# Design review of a nanobody against a TACK group cupin

The target was a cupin from the TACK group.

Target sequence, possibly one domain of the protein: MNVEIIPIKAKGRWHVVFREDEKWQCGIYVPENESLEDIKFLELHNAPELFILIKGKINLVLMDESGKVHEIPMEEGKLYIVQTWHNAYRPNGKEGIALVIERPDISTEYRNVNLSR

Starting nanobody, numbered sequentially along the chain: QVQLQESGGGLVQAGGSLRLSCAASGNDNSFIIMGWYRQAPGKERELVASILIDGITNYADSVKGRFTISRDNAKNTVYLQMNSLKPEDTAVYYCAAADSFLYTYGVVKESDFDYWGQGTQVTVSS

In silico complex, binder last:
Amino acid sequence: MNVEIIPIKAKGRWHVVFREDEKWQCGIYVPENESLEDIKFLELHNAPELFILIKGKINLVLMDESGKVHEIPMEEGKLYIVQTWHNAYRPNGKEGIALVIERPDISTEYRNVNLSR
Amino acid sequence: QVQLQESGGGLVQAGGSLRLSCAASGNDNSFIIMGWYRQAPGKERELVASILIDGITNYADSVKGRFTISRDNAKNTVYLQMNSLKPEDTAVYYCAAADSFLYTYGVVKESDFDYWGQGTQVTVSS
């Protein structure tokens, strides 16, 4: 019987817990930002990412095509398919752990931002 | 008017350690990528290590396990901890940075960097 049982545990901001060659991977994500104002950059990938809240609180921060910023408090029992400029924070530094599923060969573009207004 | 200033170079015996620092000034934002290159006499400049704004690192095979790159985004400063130094590590070490970068599978090219320091000499004696 081939099954791999992996406990969900944080190891820094990001670590991959499983990879199926170049097809897909999943990792454990813990945002380092603790407020909207802590976010100094956004990321854009060339493929969608799936985010799932596992424990605690995480706010997704998205920028749409017009440049408007949206905050989305993640909820248990929901899937978030992220296809735009994004980052995240743990409100007030409280615990927040997400599972992220993505392609292993994702290209990432970065953009500096100032979100303090 | 962006300026990168290296420090921490010097003479050290083989097996020793050095910590290089590079402080940036003249920029308004954190750099997307920062890194260290080195050039030994008579050789082409080569990547030693790089680090993205989100903490993803890349190392030359010749330094993996011995060197560690890190950064302080608030200070726009990048560090290179060099352990178990060898005479082959003797070179001028350059700090480099860029305001934009497209990350694909860890590929980092010299042309990706916009700003360069003047270099600091590291000499490892036998």

Every structure and effect on binding described here was predicted by computation, and none was measured.

## Ile53 to Ser

The first mutant changed Ile53 to Ser in the nanobody's CDR2. The starting design had no reliable placement on the target, so the isoleucine's contacts were unknown. Predicted binding went down, and the starting design remained the running best. The mutant could not be placed reliably either, leaving no contacts to explain the loss.

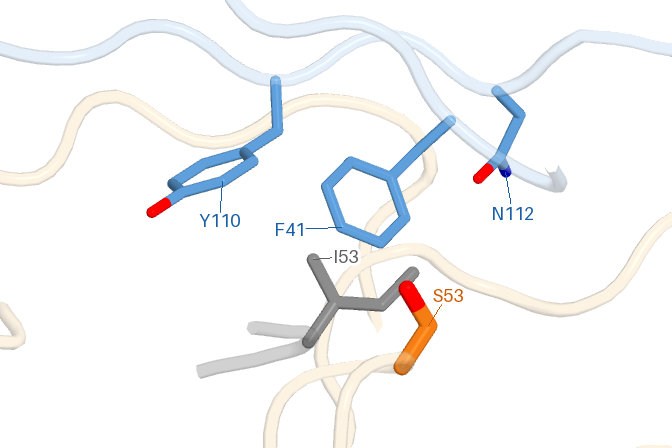
Ile53 to Ser, with the old side chain in gray, the new one in orange, and target Phe41, Tyr110 and Asn112 in blue. Here and below, any dashes link polar atoms that lie close in one sampled model; the description keeps to bonds found in a majority of the models.

## Leu102 to Ile

This mutant changed Leu102 to Ile in CDR3, again with no known contacts for the old residue. The modelled complex seemed more tightly bound, and the mutant became the running best. Ile102 lay against target Glu109. Moving the side chain's branch nearer the backbone may have favored an extended shape suited to that target strand.

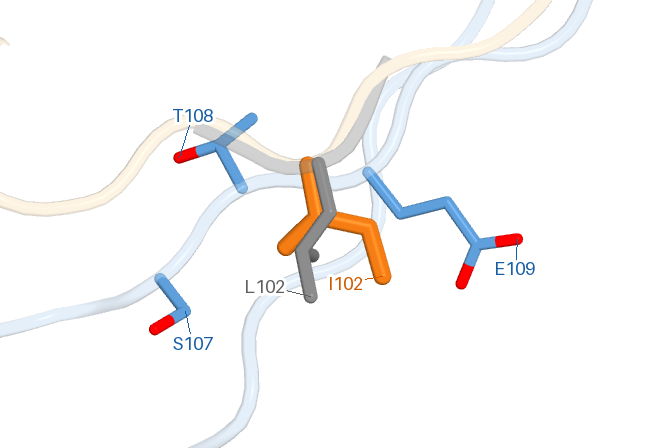
Leu102 to Ile, with target Ser107, Thr108 and Glu109.

## Ser30 to Arg and Leu52 to Val

Ser30 to Arg in CDR1 came with Leu52 to Val in CDR2. The serine's backbone had hydrogen-bonded to target Asn112, and the leucine had rested on target Tyr110. I'd call the pair a predicted winner for binding, and both mutations were carried forward.

Arg30 kept the backbone bond, added hydrogen bonds to target Asn112 and Asn114, and lay against target Lys40. Val52 still met target Tyr110, while binder Ile102 lost its contact with target Glu109. Arginine's reach or valine's compact shape could have helped, but neither was tested alone.

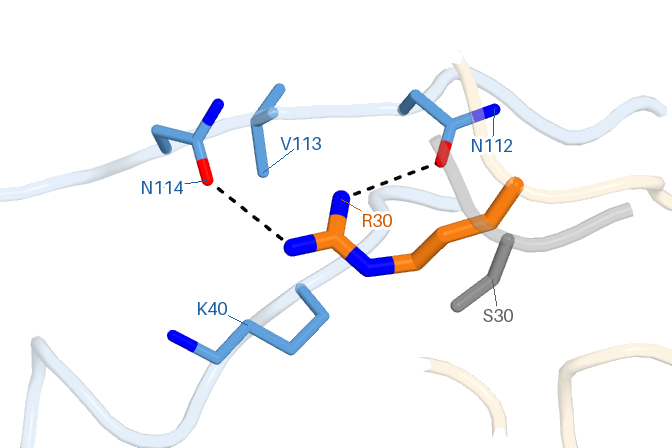
Ser30 to Arg, with target Lys40, Asn112, Val113 and Asn114.

## Ile56 to Thr

Ile56 to Thr replaced a CDR2 residue that only grazed target Tyr110. Predicted binding went up, making this the running best. Thr56 brushed target Arg13 instead, and binder Tyr105 lost its contact with target Pro104. A small polar residue may have suited this edge of the interface, though such light contacts did not explain the gain.

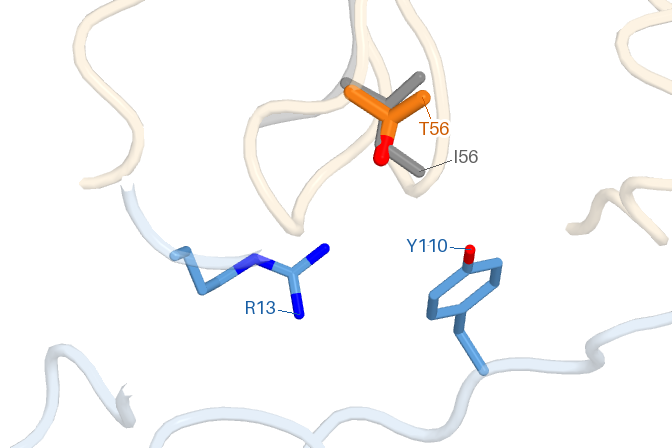
Ile56 to Thr, with target Arg13 and Tyr110.

## Val52 to Ile and Tyr105 to Arg

This mutant combined Val52 to Ile in CDR2 with Tyr105 to Arg in CDR3. The valine had sat against target Tyr110, and the tyrosine against target Asp105. The complex seemed more tightly bound in the prediction, and both mutations entered the running best.

Ile52 stayed on target Tyr110, while Arg105 kept the contact with target Asp105 and formed a salt bridge with target Glu22. A positive charge plausibly suited this acidic patch, although isoleucine's extra carbon may also have contributed.

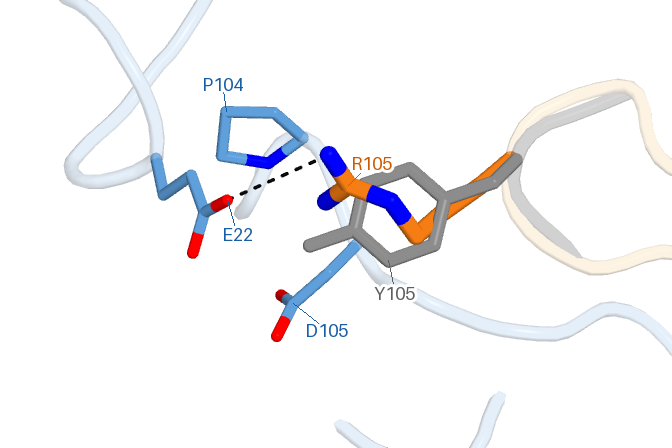
Tyr105 to Arg, with target Glu22, Pro104 and Asp105.

## Asn29 to Tyr and Ile32 to Tyr

Asn29 to Tyr and Ile32 to Tyr were made together in CDR1, where the old residues had rested on target Asn112 and Tyr110, respectively. I'd call the pair a heavy loser for predicted binding, and neither was kept. The nanobody no longer had a dependable position on the target. Either ring might have crowded the interface.

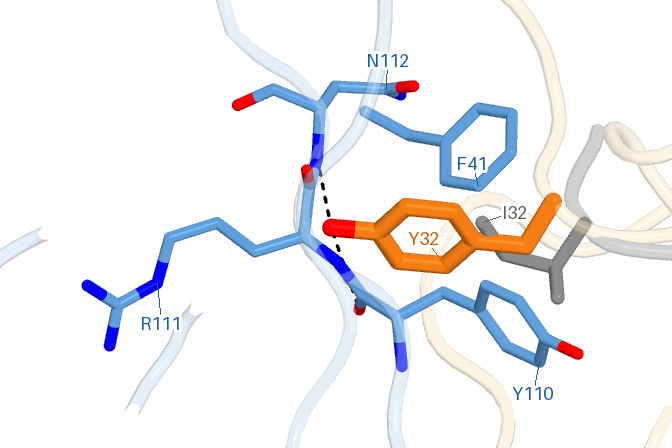
Ile32 to Tyr, with target Phe41, Tyr110, Arg111 and Asn112.

## Arg30 to Thr and Ile52 to Met

This mutant paired Arg30 to Thr with Ile52 to Met. The arginine had lain along target Lys40 and hydrogen-bonded to target Asn112 and the backbone of target Lys40 and Val113. The isoleucine had contacted target Tyr110. Predicted binding fell sharply, and the running best stood.

Thr30 retained only its backbone bond to target Asn112. Met52 still met target Tyr110, and binder Thr104 gained a hydrogen bond to target Ser107. Threonine's branching or methionine's flexibility could have been costly, but the pair did not separate them.

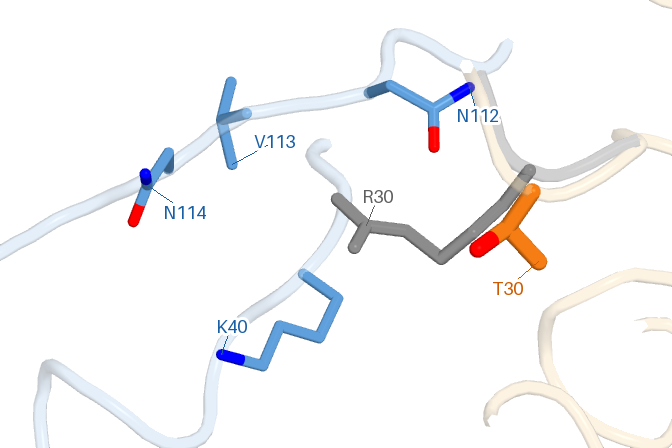
Arg30 to Thr, with target Lys40, Asn112, Val113 and Asn114.

## Phe101 to Leu and Arg105 to Tyr

Phe101 to Leu accompanied Arg105 to Tyr in CDR3. The phenylalanine had skimmed target Thr108, Glu109 and Tyr110, while the arginine had paired with target Glu22 and touched target Asp105. The modelled complex seemed more loosely bound, so both mutations were dropped.

Leu101 settled against target Tyr110, but Tyr105 made no lasting contact, and binder Arg30 came near the like charge of target Lys40. Losing the salt bridge was a plausible cause, though the leucine could have shared the blame.

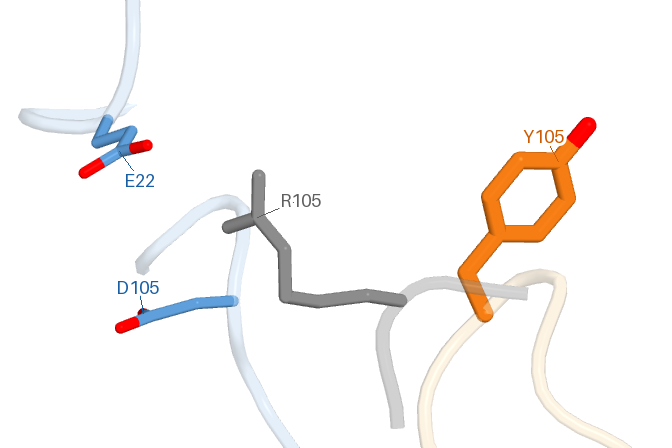
Arg105 to Tyr, with target Glu22 and Asp105.

## Phe101 to Arg

Phe101 to Arg replaced the same ring, which had lightly touched target Thr108, Glu109 and Tyr110. I'd call it a predicted loser by a wide margin, and it was not kept. Arg101 made the same glancing contacts, and binder Arg105 gained a backbone hydrogen bond with target Ile106. These contacts did not explain the loss. Perhaps a hydrophobic residue here helped shape CDR3.

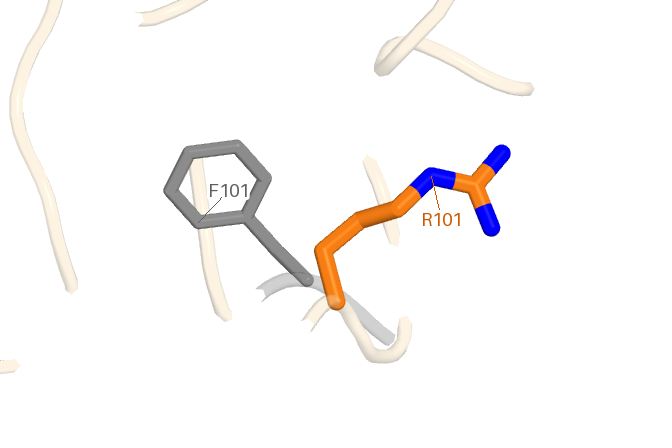
Phe101 to Arg, with no target residue near enough to draw.

## Asn29 to Ser and Asp54 to Gly

Asn29 to Ser in CDR1 came with Asp54 to Gly in CDR2. The asparagine had leaned on target Asn112. The aspartate had formed a salt bridge with target Arg13, hydrogen-bonded to target Tyr110 and nestled against that ring and target Phe41, close to the like charge of target Glu43. Computed binding dropped steeply, leaving the running best unchanged.

Ser29 only brushed target Asn112, and Gly54 made faint contact with target Arg13, Glu32 and Phe41. Removing the aspartate's interactions probably hurt, although its effect was not isolated.

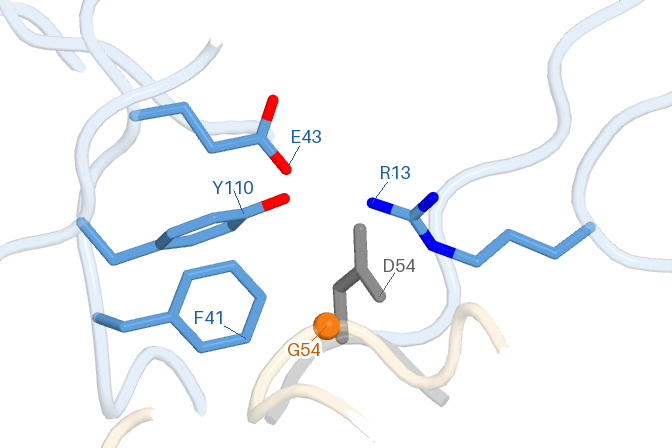
Asp54 to Gly, with target Arg13, Phe41, Glu43 and Tyr110.

## Lys109 to Arg

Lys109 to Arg altered a CDR3 residue with no consistent target contact. The modelled complex seemed about as tightly bound, and the running best kept its lysine. Arg109 found no regular partner either, so exchanging one positive side chain for another probably changed little at the interface.

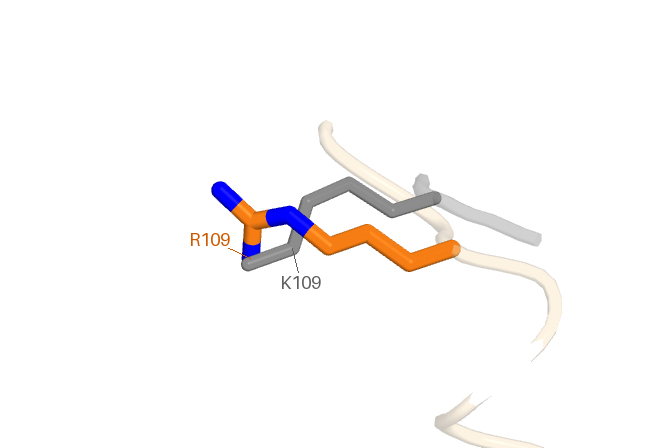
Lys109 to Arg, with no target residue near enough to draw.

## Tyr103 to Leu

Tyr103 to Leu changed a CDR3 residue whose backbone had hydrogen-bonded to the backbone of target Thr108. I'd call it neutral for predicted binding, and it was not carried forward. Leu103 made the same bond, suggesting that this pairing with the target strand did not need an aromatic ring.

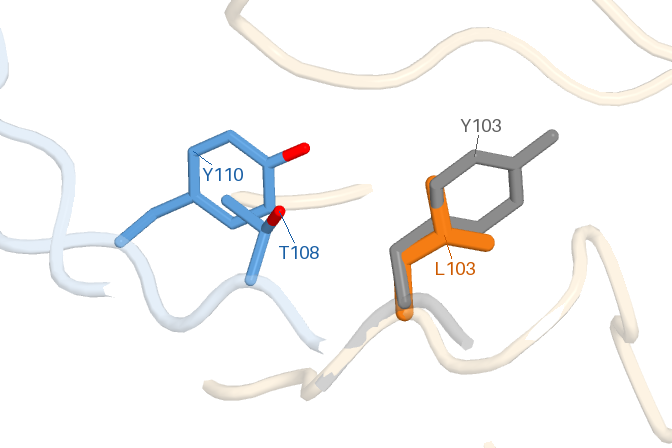
Tyr103 to Leu, with target Thr108 and Tyr110.

## Ile102 to Asn and Tyr103 to Lys

Ile102 to Asn and Tyr103 to Lys changed neighbors in CDR3. The isoleucine lay against target Glu109 in the running best, and the tyrosine shared a backbone bond with target Thr108. Predicted binding went down greatly, and the pair was discarded.

Both contacts survived, and Lys103 also pressed against target Thr108. Elsewhere, binder Asp54 lost its salt bridge to target Arg13, and binder Arg105 lost both its bridge to target Glu22 and its contact with target Asp105. One or both polar replacements may have shifted how the nanobody sat.

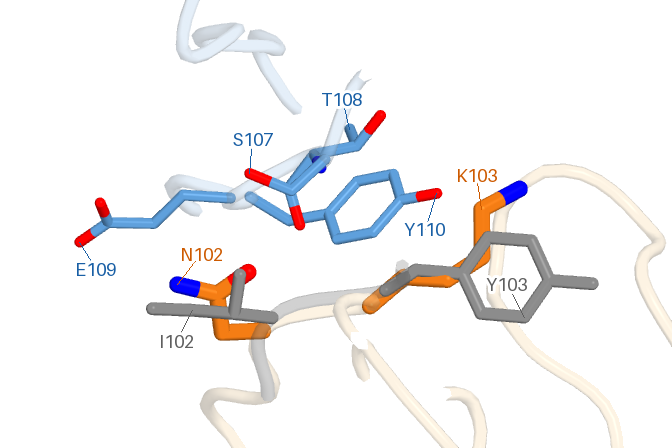
Tyr103 to Lys and Ile102 to Asn, with target Ser107, Thr108, Glu109 and Tyr110.

## Arg30 to Asn

Arg30 to Asn replaced the CDR1 arginine that had hydrogen-bonded to target Lys40, Asn112 and Val113. The predicted complex seemed roughly as tightly bound, and the running best stayed as it was. Asn30 kept only the backbone bond to target Asn112. The arginine's side-chain contacts therefore looked dispensable, and their loss alone probably did not explain the earlier result with Thr30 and Met52.

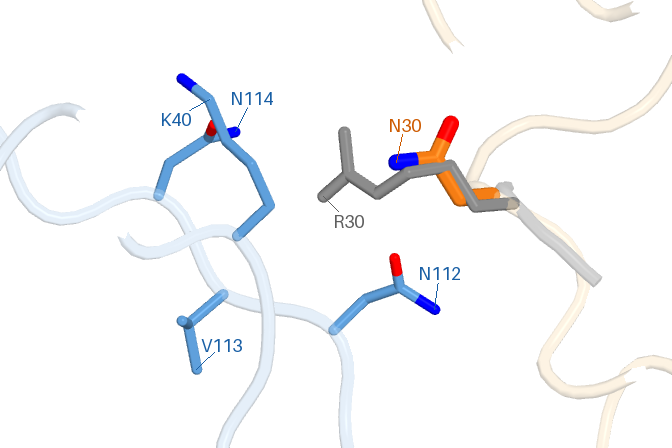
Arg30 to Asn, with target Lys40, Asn112, Val113 and Asn114.

## Ile32 to Phe

Ile32 to Phe changed the CDR1 side chain that had rested on target Tyr110. I'd call it a major loser for predicted binding, and the isoleucine was retained. The mutant could not be placed on the target with confidence. A rigid ring was probably too bulky here, which would also fit the earlier mutant containing Tyr32.

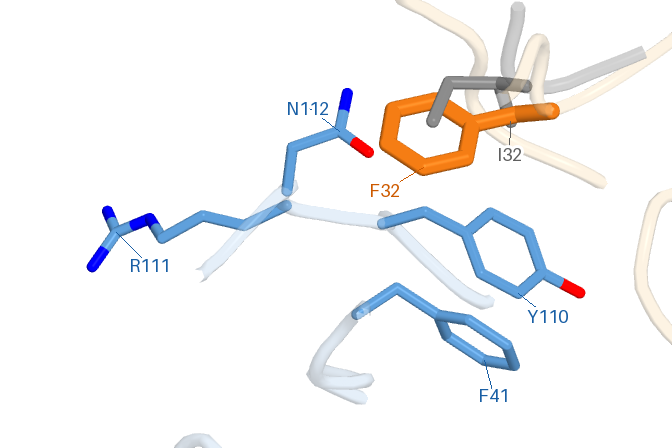
Ile32 to Phe, with target Phe41, Tyr110, Arg111 and Asn112.

## Thr56 to Trp and Tyr103 to Ser

Thr56 to Trp in CDR2 was combined with Tyr103 to Ser in CDR3. The threonine had grazed target Arg13, and the tyrosine's backbone had bonded to target Thr108. Predicted binding stayed about level, and neither mutation was adopted.

Trp56 only skimmed target Trp14, while Ser103 preserved the backbone bond. Both positions seemed tolerant of size changes, although opposing effects could have cancelled.

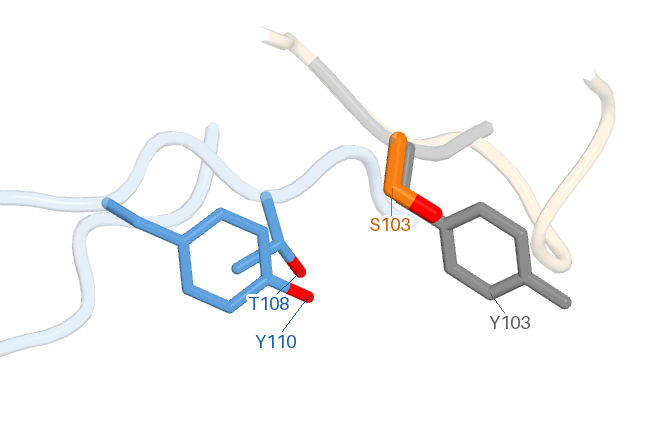
Tyr103 to Ser, with target Thr108 and Tyr110.

## Ile32 to Trp

Ile32 to Trp replaced the CDR1 isoleucine lying against target Tyr110. The modelled complex seemed far more loosely bound, and the mutation was dropped. No trustworthy binding arrangement emerged. As with phenylalanine and tyrosine, the likely difficulty was fitting an aromatic ring into a space suited to isoleucine.

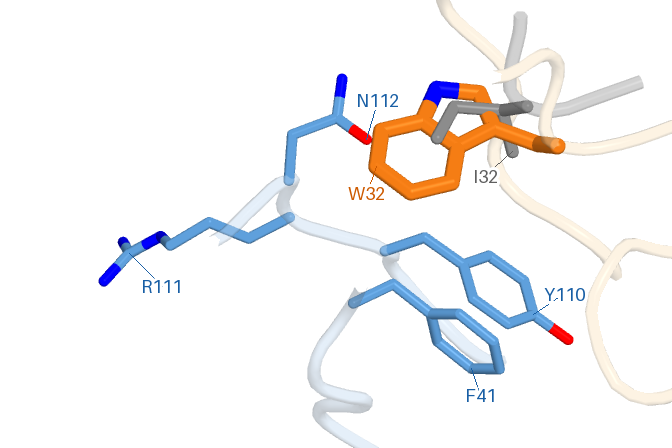
Ile32 to Trp, with target Phe41, Tyr110, Arg111 and Asn112.

## The resulting design

The overall best carried Ser30 to Arg, Leu52 to Ile (by way of valine), Ile56 to Thr, Leu102 to Ile and Tyr105 to Arg. Its predicted binding was far better than that of the starting design, though its interface was modelled with only moderate confidence.

Final nanobody: QVQLQESGGGLVQAGGSLRLSCAASGNDNRFIIMGWYRQAPGKERELVASIIIDGTTNYADSVKGRFTISRDNAKNTVYLQMNSLKPEDTAVYYCAAADSFIYTRGVVKESDFDYWGQGTQVTVSS

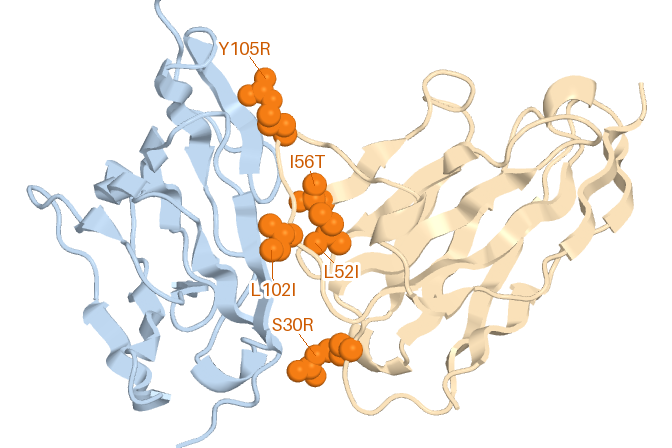
The whole final complex, with the target in pale blue, the nanobody in pale orange and the side chains that differ from the start as orange spheres.

## What this target wants from a binder

The predictions favored hydrophobic packing around target Tyr110, supplied by binder Ile32, Ile52 and Ile53, with Ile53 also meeting target Phe41. They also favored designs with complementary charges: binder Asp54 facing target Arg13, and binder Arg105 facing target Glu22. The evidence at positions 52, 54 and 105 came only from paired mutations. In CDR3, isoleucine was preferred to leucine at 102, and phenylalanine to arginine at 101.

Binder positions 30 and 103 made backbone hydrogen bonds to target Asn112 and Thr108, respectively, and allowed some side-chain freedom. Asparagine served at 30, and leucine or, in a paired mutant, serine served at 103. At the edge, threonine was preferred to isoleucine at binder position 56.

The predictions argued most clearly against aromatic residues at binder position 32 and arginine at 101. They also strongly disfavored Thr30 with Met52, Ser29 with Gly54, and Asn102 with Lys103, without establishing which member of each pair was responsible.